Fitting a nanobody to a DUF1905 domain

How can a binder cover an oily patch while also satisfying the charges and backbone groups around it? That is the problem on this DUF1905 domain-containing protein from Actinomycetes, where strands bearing leucine, methionine and proline lie beside loops carrying a tryptophan, aspartates and an arginine. All structures and outcomes here come from computation, not experiment.

Target sequence: MEEKKFTAKLETTADDGAWTYITWPESAEFFGTRKSVKVAGTIDGQEFKTSFLPMGGGVHMLPVKAAILSAIDKKAGDTVEVHLKERL

Starting nanobody: EVQLVESGGGLVQAGGSLRLSCAASGSISGYLLSRWYRQAPGKQRELVASILGDDMINYVDSVKGRFTISRDNAENTLYLQMNSLKPEDTAVYYCWDLLAGDVPEEYWGQGTQVTVSS

Structure prediction before any mutation:
């Protein structure tokens, strides 16, 4: 997989099980699939390994762990830079 | 067609433990979101626990520290470990999966009864 950088806005859900995530509208075209894609990369320089999860319509979501949010001191509504380094 | 089958429910004394299982059959392309719900007689169904993707977990406050959600992707089985059970945990428990795909589809299990006696 070629490396990719893009910016995205941190989003959150309104239900009791709220979590923070980003969406990437170009993701299915970039990955060539609408299935889950496990990746490694950084969010504002903080390393992660997790999966882009398909939401339908060619869009994936990427959940962002609380430890990353704390490390970059950001929350829902803020913008982050995502750097995808490797498809696992 | 995907089918979800819950098991592990039953009668247990307060303070006891149960482990619920929810086995998915059929062709599973991936998990987007899995949840356990419960519904007591005369009440609305409530969310108990959820797992987003593989490791983003949330619980309703009333079960935090007592219940643990997990999933075995090799066996396509969702679990709910329930410890320190209380009479107010008495309900029918349902598993719910939102499976990944071109159009994500949700599936419900039929439910398993959990009864906690005082």
């Amino acid at each position: 997989m070629e490396e990719k950088k893009f910016t995205a806005k941190l989003e959150t859900t309104a239900d009791d099980g709220a979590w923070t995530y980003i969406t990437w509208p170009e993701s299915a075209e970039f990955f060539g699939t609408r299935k889950s894609v496990k990746v490694a990369g950084t969010i504002d320089g903080q390393e992660f390994k997790t999966s882009f999860l398909p939401m339908g319509g060619g869009v994936h979501m990427l959940p962002v762990k609380a430890a990353i949010l704390s490390a970059i001191d950001k929350k829902a509504g803020d913008t982050v830079e995502v750097h995808l380094k490797e498809r696992l | 067609e995907v089918q979800l089958v819950e098991s592990g429910g039953g009668l247990v004394q307060a303070g006891g433990s149960l482990r619920l299982s929810c086995a998915a059959s059929g062709s599973i392309s991936g998990y987007l979101l899995s949840r356990w719900y419960r519904q007591a007689p005369g009440k609305q169904r409530e969310l108990v626990a959820s797992i987003l993707g593989d490791d983003m977990i949330n619980y309703v406050d009333s079960v935090k520290g007592r219940f643990t959600i997990s999933r075995d992707n090799a066996e396509n089985t969702l679990y709910l470990q329930m410890n320190s059970l209380k009479p107010e945990d008495t309900a029918v428990y349902y598993c719910w999966d939102l499976l990944a795909g071109d159009v994500p589809e949700e599936y419900w299990g039929q439910g398993t009864q959990v009864t906690v006696s005082s």

Numbering is sequential along each chain, rather than by an antibody scheme. Residues belong to the nanobody unless marked as the target's. Each mutant is made from the running best, initially the starting nanobody, and compared with it.

Q: In predicted binding, is G53T an improvement or a regression?

A: A regression. G53 in CDR2 only grazes target L53, and with threonine the nanobody has no reliably modelled position. A branched side chain may crowd this spot or restrict a turn that needs glycine's flexibility.

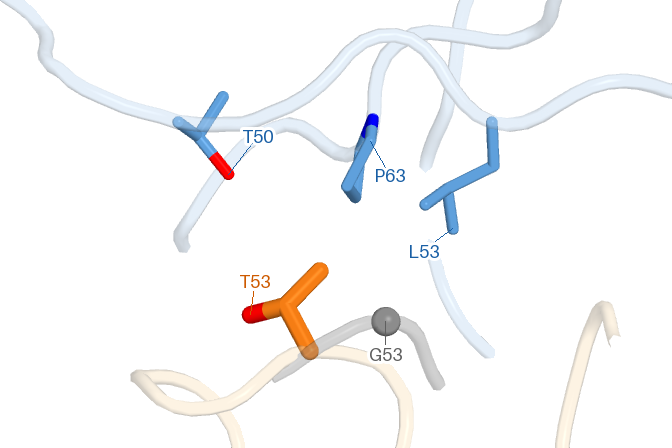
G53T near target T50, L53 and P63, with the old side chain gray, the new one orange and target residues blue. Dashes in these pictures mark polar contacts in a single prediction; some don't hold up in repeat predictions, and the text doesn't count them.

Q: Is the predicted effect of M56T beneficial, detrimental or neutral?

A: Detrimental. M56 in CDR2 rests against target P63 and K65, whereas the mutant yields no dependable complex. Threonine is probably too short and polar to replace that packing.

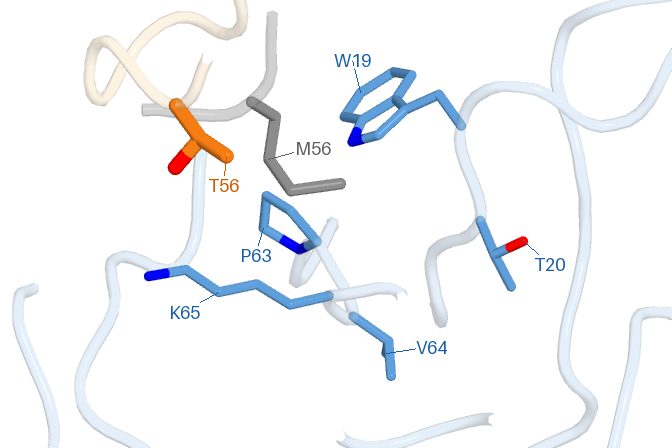
M56T with target W19, T20, P63, V64 and K65.

Q: Is modelled binding enhanced by P104L?

A: Yes, enhanced. In CDR3, proline lies against target M55 and G56, while leucine touches only M55. Elsewhere, A100 gains contact with target M55 and L32 with target M61. Leucine may let the loop settle more closely around the oily methionine. P104L joins the running best.

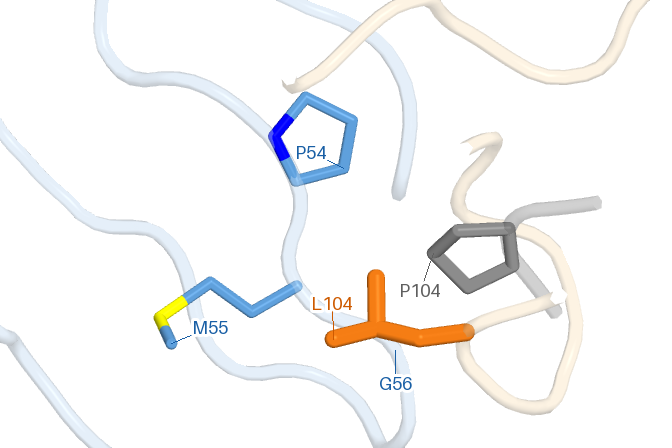
P104L with target P54, M55 and G56.

Q: Is D55V expected to improve on the running best or fall behind it?

A: Neither; it performs on par. D55 in CDR2 has no lasting contact. Valine meets target S51, L53 and P63, and neighboring D54 gains a hydrogen bond to target S51. These additions bring no clear benefit, and the swap is left behind.

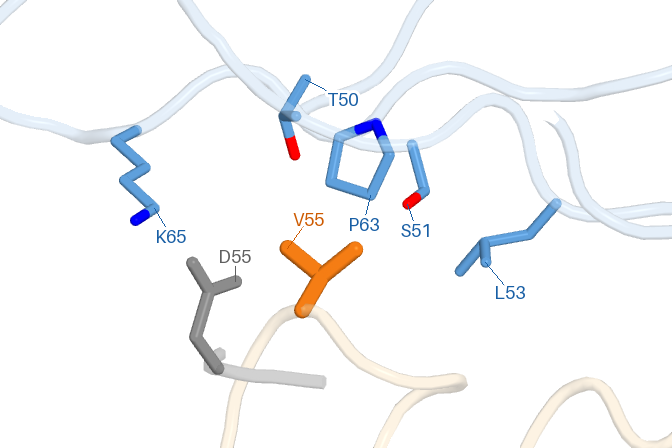
D55V with target T50, S51, L53, P63 and K65.

Q: Which label fits the prediction for D54E: beneficial, detrimental or neutral?

A: Neutral. Neither acid holds a steady contact from this CDR2 position, so the extra length seems to reach nothing useful. D54 stays.

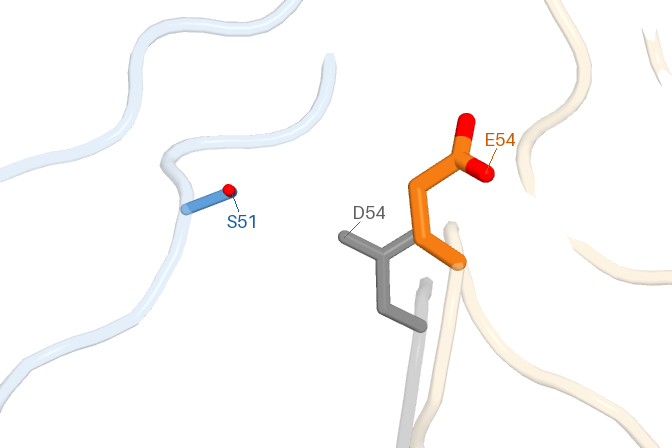
D54E with target S51.

Q: Does N58K enhance predicted binding?

A: Yes, it does. In the running best, N58 in CDR2 leans on target W19. Lysine keeps that contact and adds a hydrogen bond to the backbone of target A18. Its long carbon chain plausibly suits the ring while its amine reaches a carbonyl. N58K is carried forward.

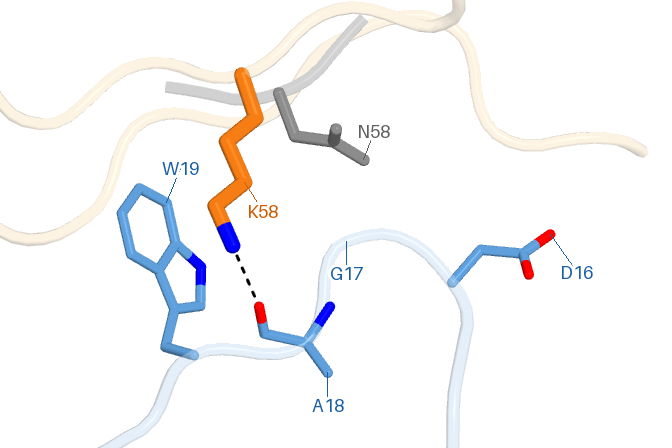
N58K with target D16, G17, A18 and W19.

Q: Is L32M/L52P a predicted improvement or regression?

A: A large regression. L32 in CDR1 covers target L53, M55 and M61, and L52 in CDR2 covers target W19, L53, M61 and P63. With both replaced, no convincing complex emerges. Proline could distort the backbone and methionine could fit less snugly, but their effects cannot be separated.

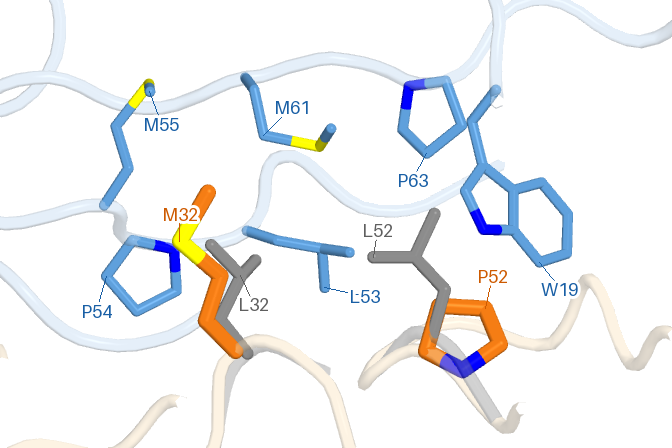
L32M/L52P laid onto the earlier design's pose, with target W19, L53, P54, M55, M61 and P63.

Q: Is M56L computed to be beneficial, detrimental or neutral?

A: Neutral. M56 now sits against target W19 and P63, and leucine does the same. Given the threonine result, this position seems to need a sizeable hydrophobic group, with or without sulfur. The running best keeps M56.

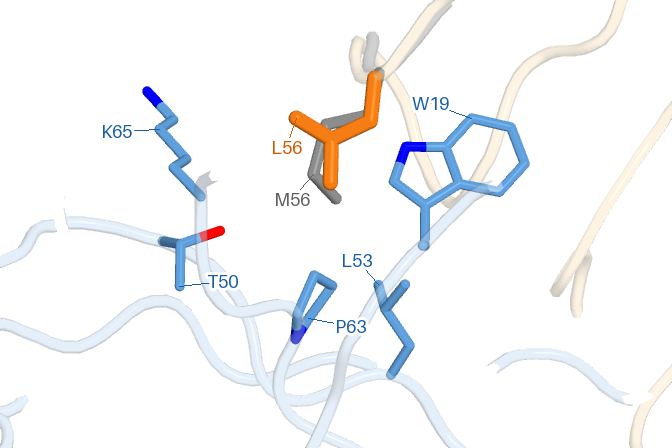
M56L with target W19, T50, L53, P63 and K65.

Q: Is binding expected to be enhanced by K58N/L104N?

A: No, diminished. N58 still touches target W19 but lacks lysine's hydrogen bond to target A18. N104 trades packing on target M55 for a hydrogen bond to its backbone. A100 also leaves that methionine, and D102 loses its backbone hydrogen bond with target G57, although D55 gains a salt bridge to target K65. Undoing N58K probably contributes, but each swap's share is unknown.

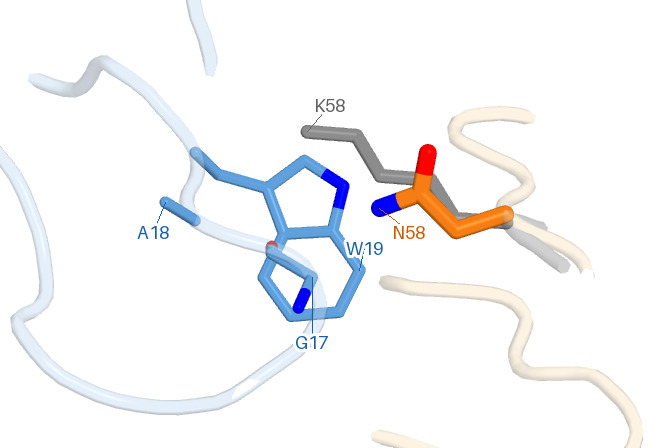
K58N with target G17, A18 and W19.

Q: In modelled binding, is G53N a step forward or back?

A: A step back. Glycine's glancing contact with target L53 gives way to an equally faint one with target T50, while L33 gains packing on target W19. With both threonine and asparagine faring worse, the likely explanation is that CDR2 needs glycine's small size or backbone freedom here.

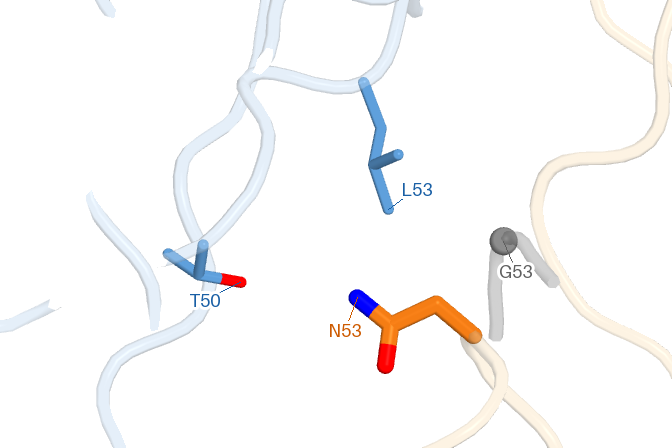
G53N with target T50 and L53.

Q: Is the predicted effect of L33F beneficial, detrimental or neutral?

A: Detrimental. L33 in CDR1 only brushes target W19, whereas phenylalanine packs against it, and D54 gains a hydrogen bond to target S51. These contacts do not explain the decline. L33 stays.

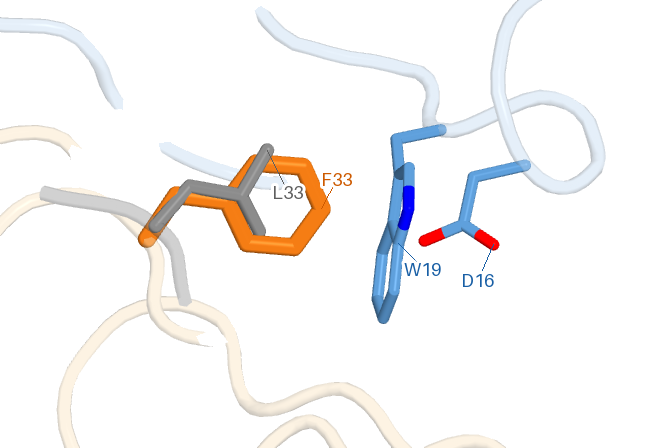
L33F with target D16 and W19.

Q: Is computed binding enhanced by D102R?

A: No, essentially unaltered. Both residues link CDR3 to target G57 through a hydrogen bond between backbones. That bond needs no particular side chain, which may be why reversing the charge matters so little. D102 is retained.

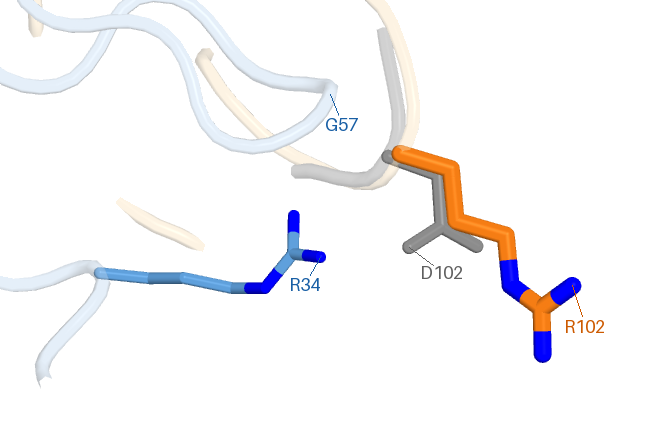
D102R with target R34 and G57.

Q: Is R35Y/D102N predicted to be an improvement or a regression?

A: A large regression. In the running best, R35 at the end of CDR1 forms a salt bridge with target D15, and D102 bonds to the backbone of target G57. The mutant cannot be placed with confidence. Since position 102 tolerated arginine, suspicion falls on the lost salt bridge, though this pair cannot establish that.

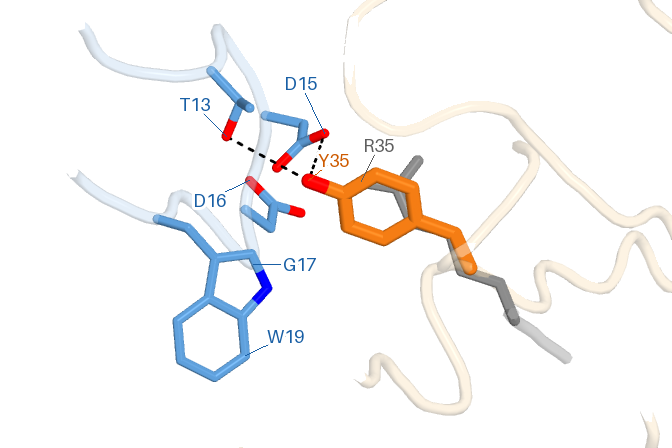
R35Y with target T13, D15, D16, G17 and W19.

Q: Which label fits the prediction for G30S: beneficial, detrimental or neutral?

A: Beneficial. G30 in CDR1 has no persistent contact, and serine just brushes target P54. So light a touch hardly explains the gain, although serine might also steady the loop. G30S enters the running best.

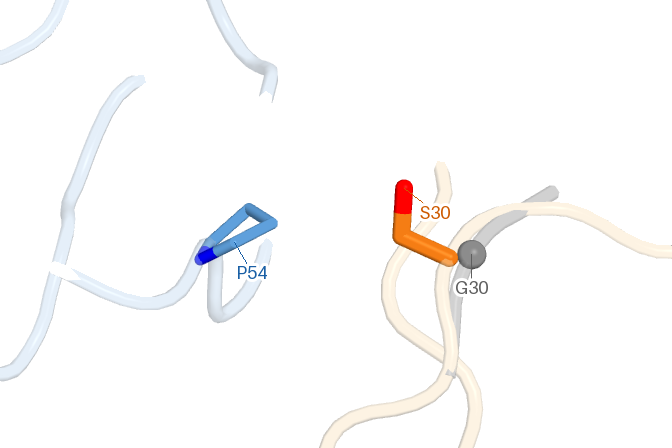
G30S with target P54.

Q: Does V103G enhance modelled binding?

A: No, it is much the same. V103 in CDR3 has no regular partner, glycine skims target M55 and G56, and framework L47 loses contact with target D16. The valine side chain appears to contribute little, but it remains in the running best.

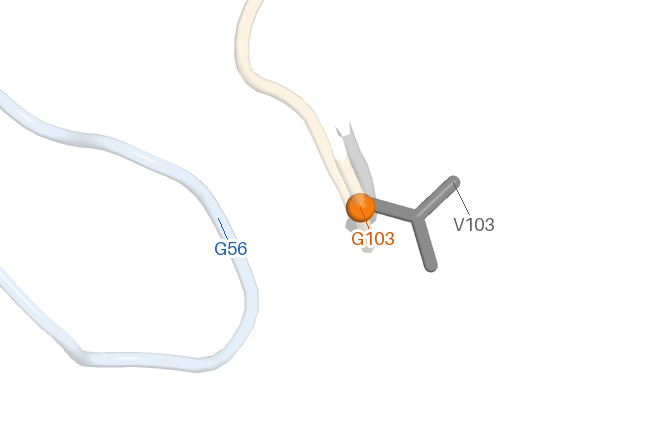
V103G with target G56.

Q: In predicted binding, is M56L/L99I an improvement or a regression?

A: An improvement. L56 packs against target W19 and P63 as methionine did, and position 99 in CDR3 has no stable contact before or after. M56L alone was neutral in an earlier background, hinting that isoleucine or the combination helps, perhaps by shaping CDR3. The contacts leave this unresolved, and both swaps are kept.

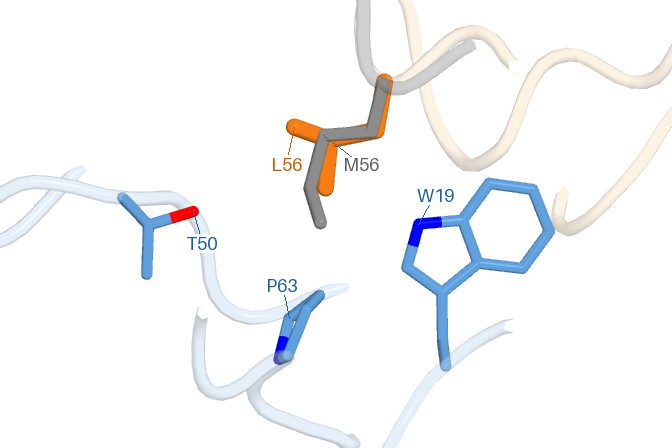
M56L with target W19, T50 and P63.

Q: Is L104K expected to be beneficial, detrimental or neutral?

A: Detrimental. Lysine still lies against target M55, and D102 gains a salt bridge to target R34. However, L33 and S50 lose their packing on target W19, as does K58 on target A18. A charge beside the methionine may shift the nanobody, loosening the other side of the interface. L104 stays.

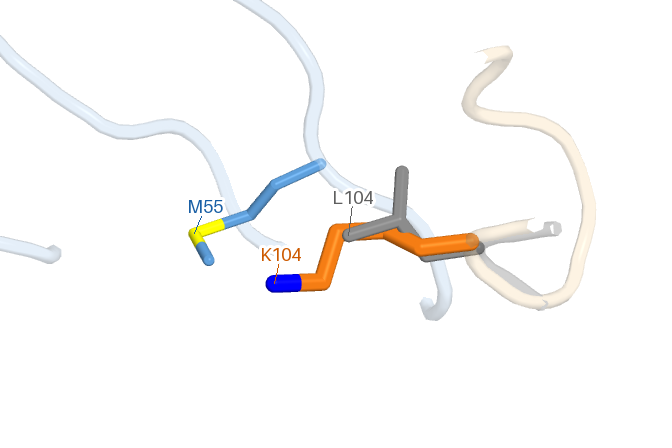
L104K with target M55.

Q: Is predicted binding enhanced by R35Y alone?

A: No, diminished. R35 now forms salt bridges with target D15 and D16, while tyrosine offers only a hydrogen bond to the backbone of target D16. Again, L33 and S50 lose contact with target W19, and K58 no longer packs on target A18. The positive charge probably anchors this acidic loop. The decline is smaller than with R35Y/D102N, though the background has also changed.

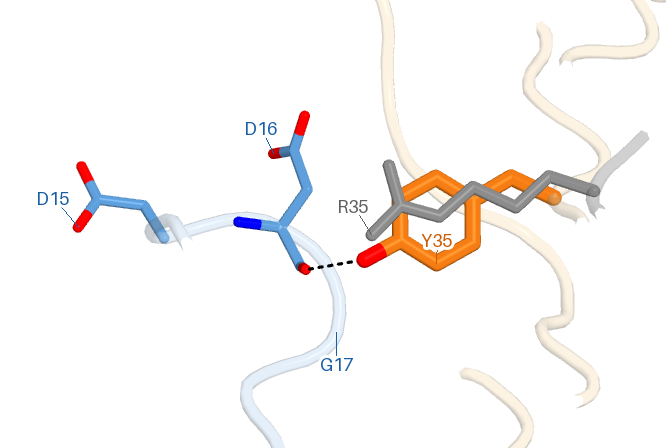
R35Y with target D15, D16 and G17.

The best design overall carries G30S/M56L/N58K/L99I/P104L. It is predicted to bind far better than the starting nanobody, with moderate confidence in the modelled interface.

Final nanobody: EVQLVESGGGLVQAGGSLRLSCAASGSISSYLLSRWYRQAPGKQRELVASILGDDLIKYVDSVKGRFTISRDNAENTLYLQMNSLKPEDTAVYYCWDLIAGDVLEEYWGQGTQVTVSS

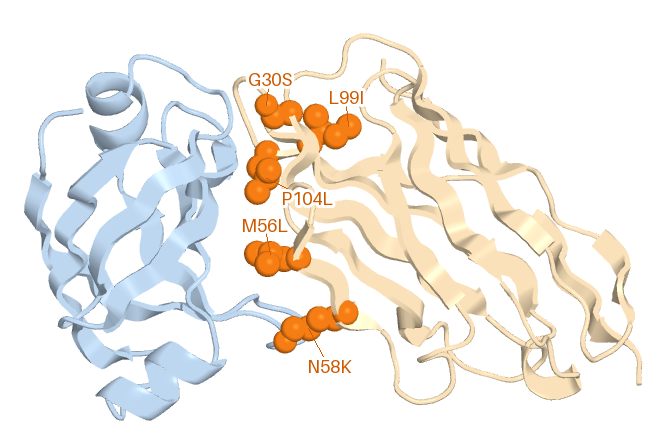
The whole final complex, with the target pale blue, the nanobody pale orange and side chains that differ from the start as orange spheres.

The predictions favor a hydrophobic center. L32 and L52 together cover target L53, M55, M61 and P63, with L52 also reaching target W19. Position 56 suits leucine or methionine against target W19 and P63. Leucine is the preferred residue tried at 104, joining A100 on target M55, while L33 and S50 help enclose target W19.

Around that center, they favor arginine at 35 for target D15 and D16, and lysine at 58 to lie along target W19 and bond to the backbone of target A18. Position 102 contributes a backbone bond to target G57 and accepts either charge tested. Serine at 30 is preferred, and isoleucine at 99 alongside L56, for less certain reasons.

The modelled results argue against replacing G53, putting threonine at 56, phenylalanine at 33, tyrosine at 35 or lysine at 104, and against the pairs L32M/L52P and K58N/L104N. Extra contacts alone are a poor guide, since several mutants gain them with no predicted benefit.